The target is the SecDF P1 head subdomain domain-containing protein from Paracoccus.

Target sequence: MSLIRPIIAGAMTLLALVSPAMAETLNLRVTGGQISDSGDTLNVELARQSQRDFATFTQLHVGQRMAIMLDDKVLISPMLRGPIFASSGQLSLPLLLSPEEVVALRDRLGSGKLFLRVTAPAQ

Starting nanobody binder, numbered sequentially: DVQLQESGGGLVQAGGSLRLSCAASGSISDFAIVGWWRQAPGKEREFVARIMRGGDIKLADSVKGRFTISIDSAENTLALQMNRLKPEDTAVYYCFAIQVLRYWGQGTQVTVSS

Predicted starting complex, target first:
Amino acid sequence: MSLIRPIIAGAMTLLALVSPAMAETLNLRVTGGQISDSGDTLNVELARQSQRDFATFTQLHVGQRMAIMLDDKVLISPMLRGPIFASSGQLSLPLLLSPEEVVALRDRLGSGKLFLRVTAPAQ
Amino acid sequence: DVQLQESGGGLVQAGGSLRLSCAASGSISDFAIVGWWRQAPGKEREFVARIMRGGDIKLADSVKGRFTISIDSAENTLALQMNRLKPEDTAVYYCFAIQVLRYWGQGTQVTVSS
């Protein structure tokens, strides 16, 4: 009687039941912005298509926690209680950056090549 | 939508004190940043104080030692205690909050007379 087969099958079954959740990602193009005088707030202006995409993304993910990232750093991770309409075209996000990182970010804000990454769990 | 409402402004003599409060329609603790700005007649808006989630506090140099910012979780309000007021503190004081968007209150007038 082969006892190895039931053990192997059981272990494979347990591993197959543990699957990581997939994330959905949206990239937002930043067309301009500034850092507040206090140095702790990033105000960004979004391209018009990114404004529309953000509204759609937040509507789709109501009831889920979203993360907004600059490069690989999470700036904020709110629970979505409803769609977010950035009617002014602006987002306001907290910063926890070193003084050197703030200086570098100011240079990038004017470039037109800055993106924010937004993630939420896949359905 | 987020709604913020200031109260506690008024007229006070130099050297006096006022306490401003800001009530929010949602939980104050849900915001990444809450705080106060002010705008005097003919001047640009000026940062006064803020609290970040996690408890980090910053005050403008012009008010350090005189103003205190705090959150009353039980009352769900943000407060600004203003002591030893000076005529240059005369301004409209605005509560603000940041999550993904920036929200402003309507403003409350503080007038400090000689």

All structures and binding effects here are model predictions, and experiments might show otherwise.

## Variant 1: positions 98 and 99

The binder's CDR3 takes two substitutions, I to V at position 98 and Q to T at position 99. I98 rests against target T41 and S92, and Q99 against I76 and P78. With both introduced, the target is predicted to find the binder about as tight a partner as before, so the starting design remains the baseline. V98 trades T41 for L93, while T99 only grazes its neighbors. Somewhat shorter side chains seem tolerable here.

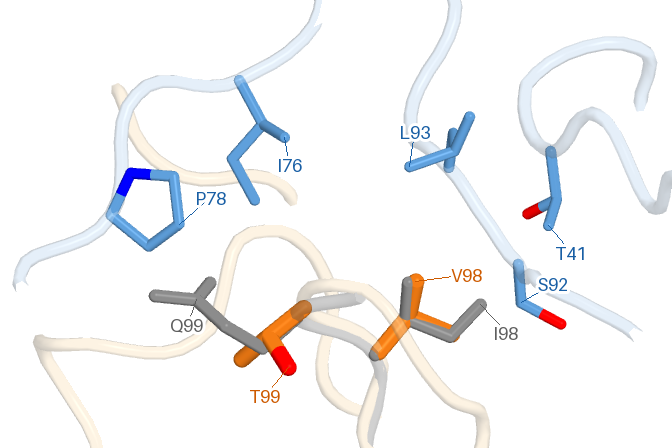
I to V at position 98 and Q to T at position 99 near target T41, I76, P78 and S92, with old side chains gray, new ones orange and target residues blue. Here and below, any dashes link polar atoms that lie close in one sampled model; the text counts only contacts that most of the models share.

## Variant 2: positions 53 and 55

In CDR2, the substitutions are R to Y at position 53 and G to R at position 55. Neither original residue holds a steady target contact. Carrying both, the binder improves in predicted binding and becomes the baseline. Y53 hydrogen bonds to the backbone of target L75 and packs against P94, which binder M52 now also touches. R55 makes no lasting contact, so the likelier contributor is tyrosine, with a ring suited to proline and a hydroxyl suited to backbone.

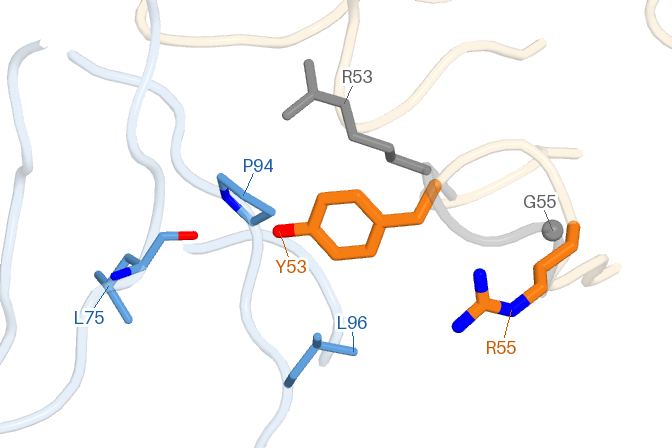
R to Y at position 53 and G to R at position 55, with target L75, P94 and L96.

## Variant 3: positions 32 and 102

This variant combines A to G at position 32 in CDR1 with R to K at position 102 in CDR3. A32 lies against target P94, and R102 hydrogen bonds to N43. Its affinity is estimated to be higher than the baseline's, and both substitutions are carried forward.

The new residues barely reach the target, and binder K58 loses target S38. However, binder D30 gains a salt bridge to target R65, packing against P78 and a hydrogen bond to the M79 backbone. Glycine may let CDR1 settle differently, although its effect is not isolated.

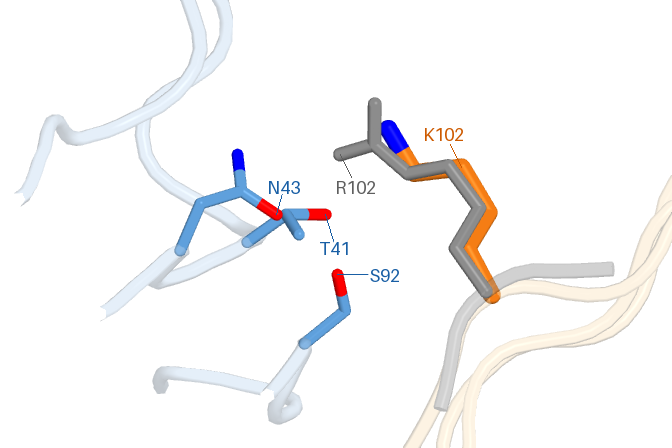
R to K at position 102, with target T41, N43 and S92.

## Variant 4: positions 28 and 32

CDR1 receives I to L at position 28 and G to A at position 32. I28 has no steady contact, and G32 brushes target I76 and P94. The modeled complex suggests that the pair loosens binding, so the baseline stands. L28 stays clear of the target and A32 packs against P94 again, but binder D30 loses R65, P78 and M79. Those losses may outweigh the contacts that binder K58 and K102 gain.

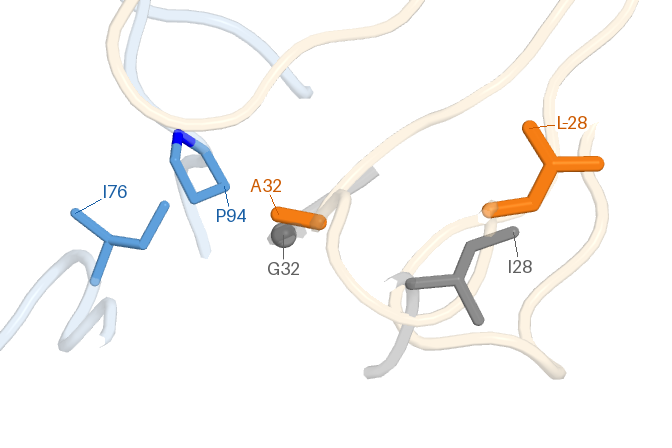
G to A at position 32 and I to L at position 28, with target I76 and P94.

## Variant 5: positions 26 and 50

The substitutions are G to K at position 26 in CDR1 and R to Y at position 50 in CDR2. G26 skims target R81, while R50 forms a salt bridge with D40. With these in place, the binder is predicted to fall far short of the baseline, and both are dropped. No reliable binding arrangement emerges. Losing the charge pair with D40 could be responsible, as could placing lysine near the positive R81.

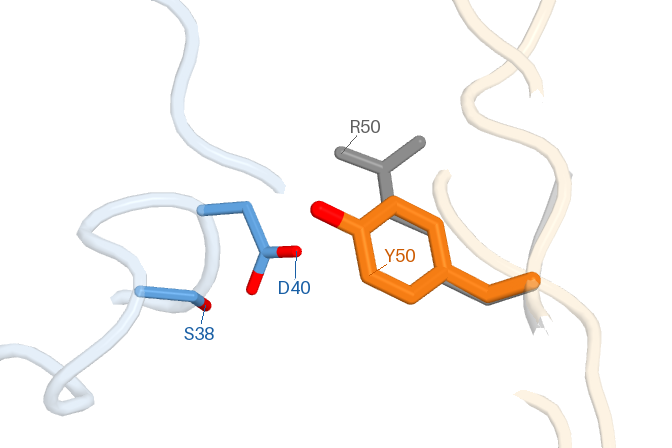
R to Y at position 50, overlaid on the baseline's pose beside target S38 and D40.

## Variant 6: positions 50, 53 and 102

This variant has R to A at position 50, Y to I at position 53 and K to V at position 102. R50 pairs with target D40, Y53 engages L75, P94 and L96, and K102 lightly touches N43 and S92. The target is expected to find this binder a much looser partner, and the baseline is kept. The complex is too uncertain to interpret, though alanine cannot form the salt bridge and isoleucine lacks tyrosine's hydroxyl.

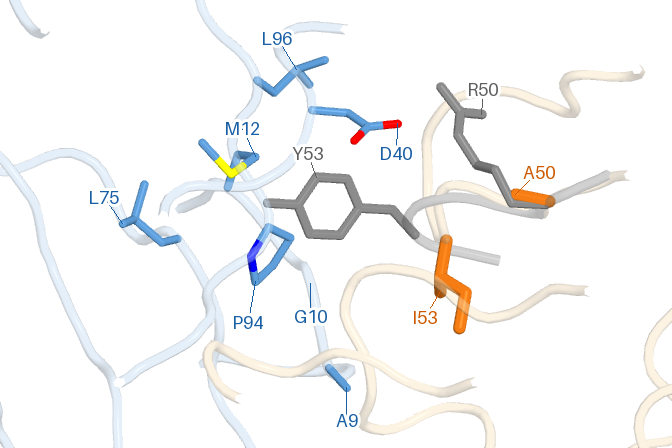
Y to I at position 53 and R to A at position 50, overlaid on the baseline's pose near target D40, L75, P94 and L96.

## Variant 7: positions 29 and 98

Here S to K at position 29 accompanies I to T at position 98. S29 has no stable contact, whereas I98 sits against target T41, S92 and L93. Carrying both, the binder is greatly impaired in predicted binding, and neither is retained. T98 exchanges that packing for a hydrogen bond to the S92 backbone. K29 finds no partner, and neighboring D30 loses R65, P78 and M79. Either a polar residue at 98 or a disturbed CDR1 could account for the drop.

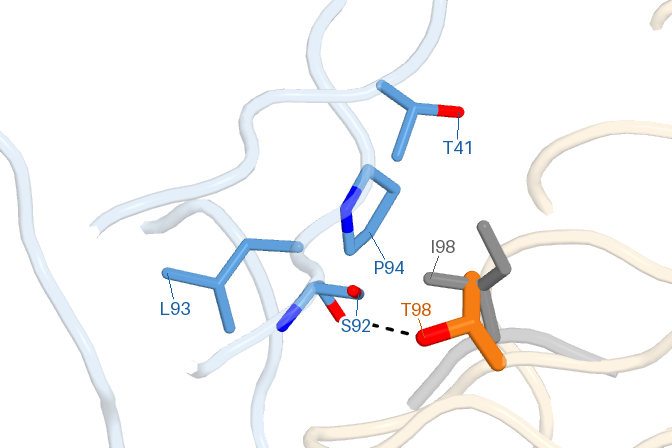
I to T at position 98, with target T41, S92, L93 and P94.

## Variant 8: positions 31, 53 and 101

The substitutions are F to R at position 31, Y to E at position 53 and L to M at position 101. F31 grazes target I76, Y53 holds L75, P94 and L96, and L101 packs against I84, A86 and L91. Estimated affinity is far below that of the baseline, which stays. R31 has no steady contact, E53 scarcely reaches L75, M101 misses L91, and binder D30 loses P78 and M79. Charged glutamate probably suits the nonpolar surface around P94 poorly.

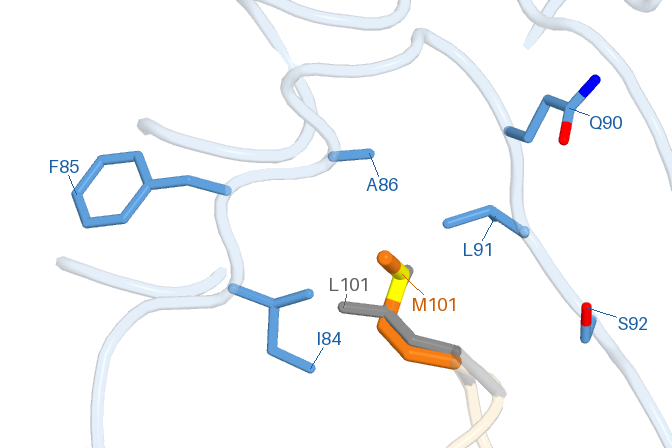
L to M at position 101, with target I84, A86 and L91.

## Variant 9: positions 31 and 32

CDR1 takes F to V at position 31 and G to W at position 32. Both old residues lightly touch target I76, and G32 also brushes P94. Modeling suggests much looser binding, so the variant is set aside. V31 makes no steady contact, while W32 spreads across T41, I76, L93 and P94. Binder I33 loses D40 and P94, and M52 also loses P94. Tryptophan may gain its contacts by crowding out its neighbors.

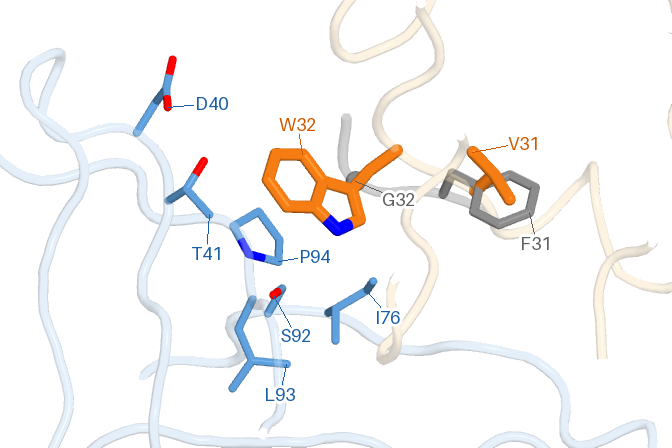
G to W at position 32 and F to V at position 31, with target T41, I76, L93 and P94.

## Variant 10: positions 32 and 50

This variant pairs G to A at position 32 with R to Y at position 50. G32 skims target I76 and P94, and R50 is salt-bridged to D40. With these in place, the binder is predicted to underperform the baseline by a wide margin and is discarded. Y50 packs against D40 and hydrogen bonds to it, but offers no opposite charge. A32 contacts P94, and binder D30 loses the same contacts as in variant 4, strengthening the suspicion that alanine alters the loop.

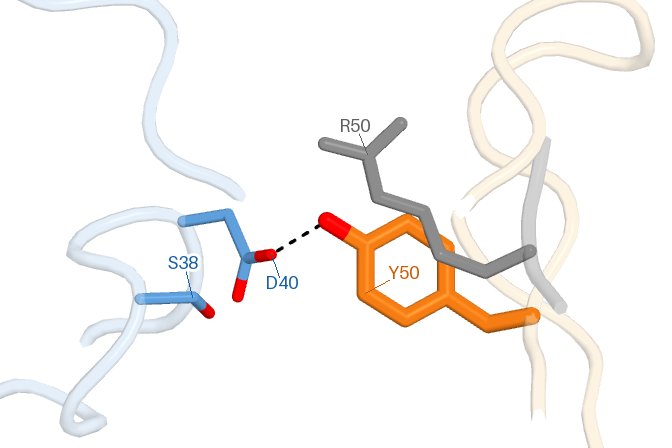
R to Y at position 50, with target S38 and D40.

## Variant 11: positions 53 and 101

The substitutions are Y to M at position 53 and L to H at position 101. Y53 bonds to the target L75 backbone and covers P94 and L96, while L101 meets I84, A86 and L91. The target is predicted to find this a far looser partner, leaving the baseline unchanged.

M53 keeps the packing without the hydrogen bond. H101 touches I84 and bonds to the F85 backbone, but gives up A86 and L91, suggesting that a polar ring fits this hydrophobic patch poorly. Binder D30 also loses P78 and M79.

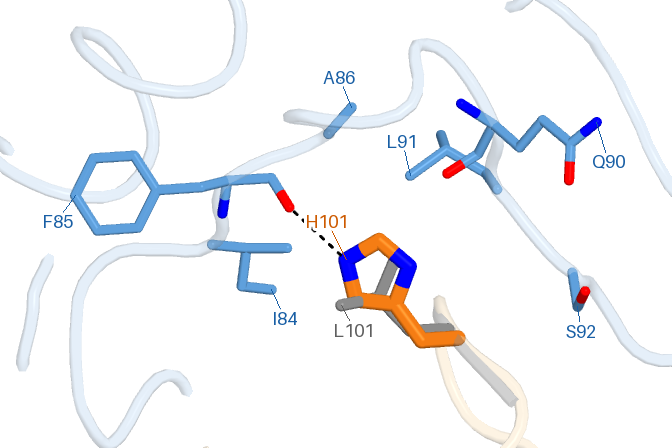
L to H at position 101, with target I84, F85, A86 and L91.

## Variant 12: positions 53 and 98

Here Y to D at position 53 joins I to V at position 98. Y53 contacts target L75, P94 and L96, and I98 contacts T41, S92 and L93. Carrying both, the binder is severely impaired in modeled binding and is not kept. D53 has no steady contact, V98 packs against S92, L93 and P94, and binder D30 loses P78 and M79. Since valine was tolerated in variant 1, albeit in another background, the short, charged aspartate is the likelier cause.

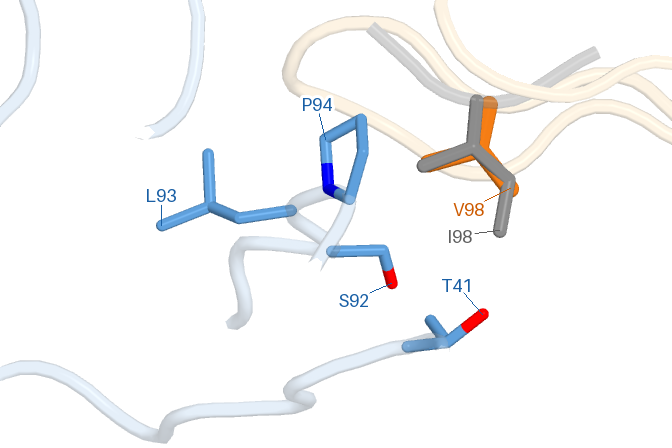
I to V at position 98, with target T41, S92, L93 and P94.

## Variant 13: positions 30, 33 and 53

This variant has D to H at position 30, I to L at position 33 and Y to H at position 53. D30 engages target R65, P78 and M79, I33 rests on D40 and P94, and Y53 holds L75, P94 and L96. Its affinity is estimated to be much lower, so the baseline remains. H30 makes no lasting contact, L33 only grazes the target, and H53 retains just P94. Histidine lacks aspartate's negative charge and tyrosine's reach, so several losses probably add up.

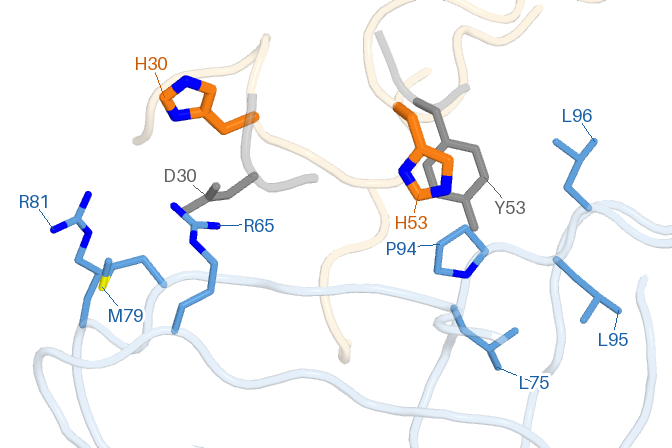
Y to H at position 53 and D to H at position 30, with target R65, L75, M79 and P94.

## Variant 14: positions 32, 33 and 100

The substitutions are G to L at position 32, I to H at position 33 and V to Q at position 100. G32 brushes target I76 and P94, and I33 meets D40 and P94. V100 nestles among target F54, I68, I84 and L91, and its backbone bonds to that of S92. The model suggests far looser binding, and all three are dropped. It yields no dependable pose. Polar glutamine in a hydrophobic pocket is one plausible cause, and crowding in CDR1 is another.

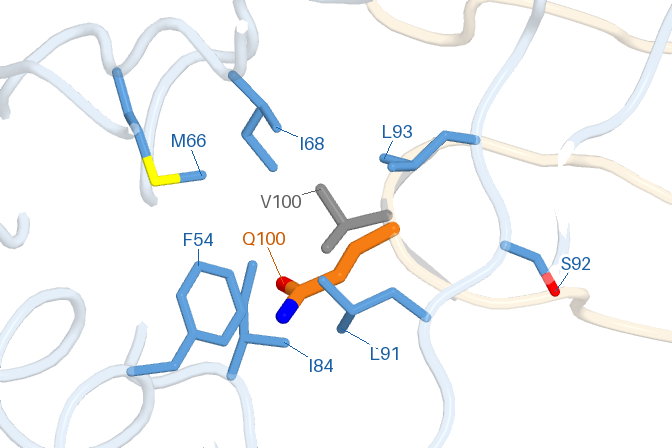
V to Q at position 100, overlaid on the baseline's pose among target F54, I68, I84 and L91.

## Variant 15: positions 29, 52 and 101

This variant combines S to N at position 29, M to L at position 52 and L to F at position 101. S29 has no steady contact, M52 touches target D40, P94 and L95, and L101 meets I84, A86 and L91. With these in place, the binder is predicted to outperform the baseline and replaces it.

F101 keeps leucine's partners and adds a backbone-to-backbone hydrogen bond with target S92. L52 packs against L96, while N29 remains without a partner. Binder Y53 gains packing on L75 and a bond to the P94 backbone, and V100 trades F54, I68 and L91 for L93. Both loops may seat better, but no single substitution can take the credit.

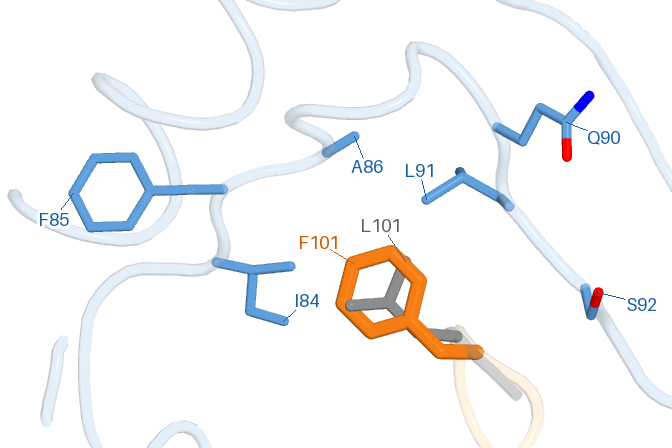
L to F at position 101, with target I84, A86, L91 and S92.

## Variant 16: positions 53 and 101

The substitutions are Y to R at position 53 and F to Y at position 101. Y53 bonds to the backbones of target L75 and P94 and packs against both and L96. F101 covers I84, A86 and L91 and bonds to S92. The target is expected to find this binder a much looser partner, so the baseline holds. No trustworthy arrangement emerges. Arginine made no steady contact at 53 in the starting design, and an added hydroxyl at 101 may be hard to accommodate.

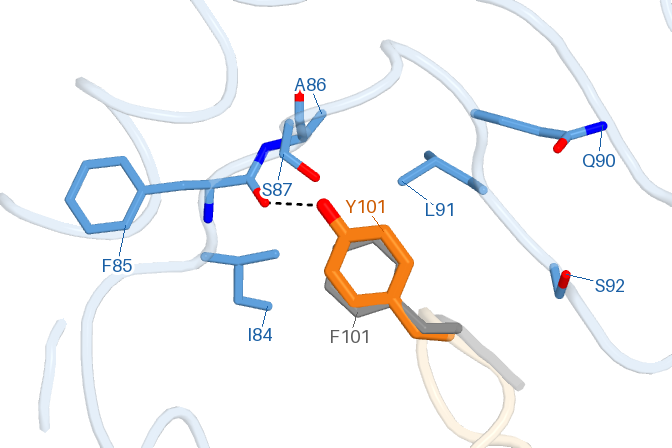
F to Y at position 101, overlaid on the baseline's pose near target I84, A86, L91 and S92.

## What the predictions favor

The best design is variant 15, which also carries the substitutions from variants 2 and 3. It has a confidently modeled interface and is predicted to bind far better than the starting design.

Final sequence: DVQLQESGGGLVQAGGSLRLSCAASGSINDFGIVGWWRQAPGKEREFVARILYGRDIKLADSVKGRFTISIDSAENTLALQMNRLKPEDTAVYYCFAIQVFKYWGQGTQVTVSS

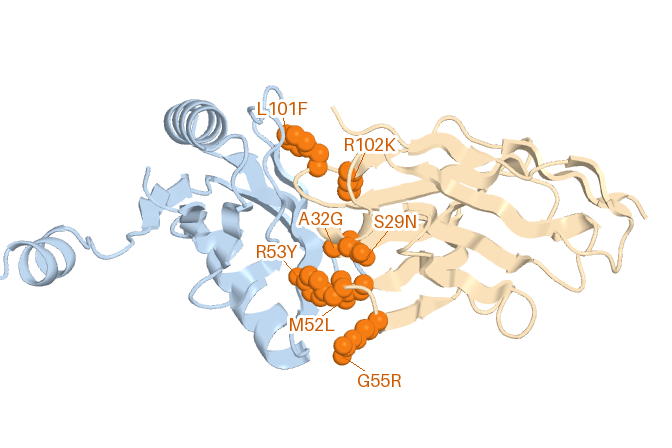
The final complex, with the target pale blue, the binder pale orange and side chains that differ from the start as orange spheres.

The predictions favor a binder with hydrophobic CDR3 residues along the target's L91 to L93 strand: I or possibly V at 98, V at 100 and F at 101. Positions 100 and 101 bond to S92 through their backbones and pack against I84. In CDR2, they favor Y53, whose ring and hydroxyl suit target L75, P94 and L96, with L52 beside it. Two charge pairs complete the pattern, binder D30 with target R65 and binder R50 with target D40. In CDR1, G32 is preferred, next to I33 resting on D40 and P94.

The changes to avoid are replacing Y53, removing either charge pair, enlarging position 32, and adding polar groups at 98, 100 or 101. Because the substitutions were always tested in combination, these preferences are inferences, best supported where a pattern recurs, as at positions 32, 50 and 53.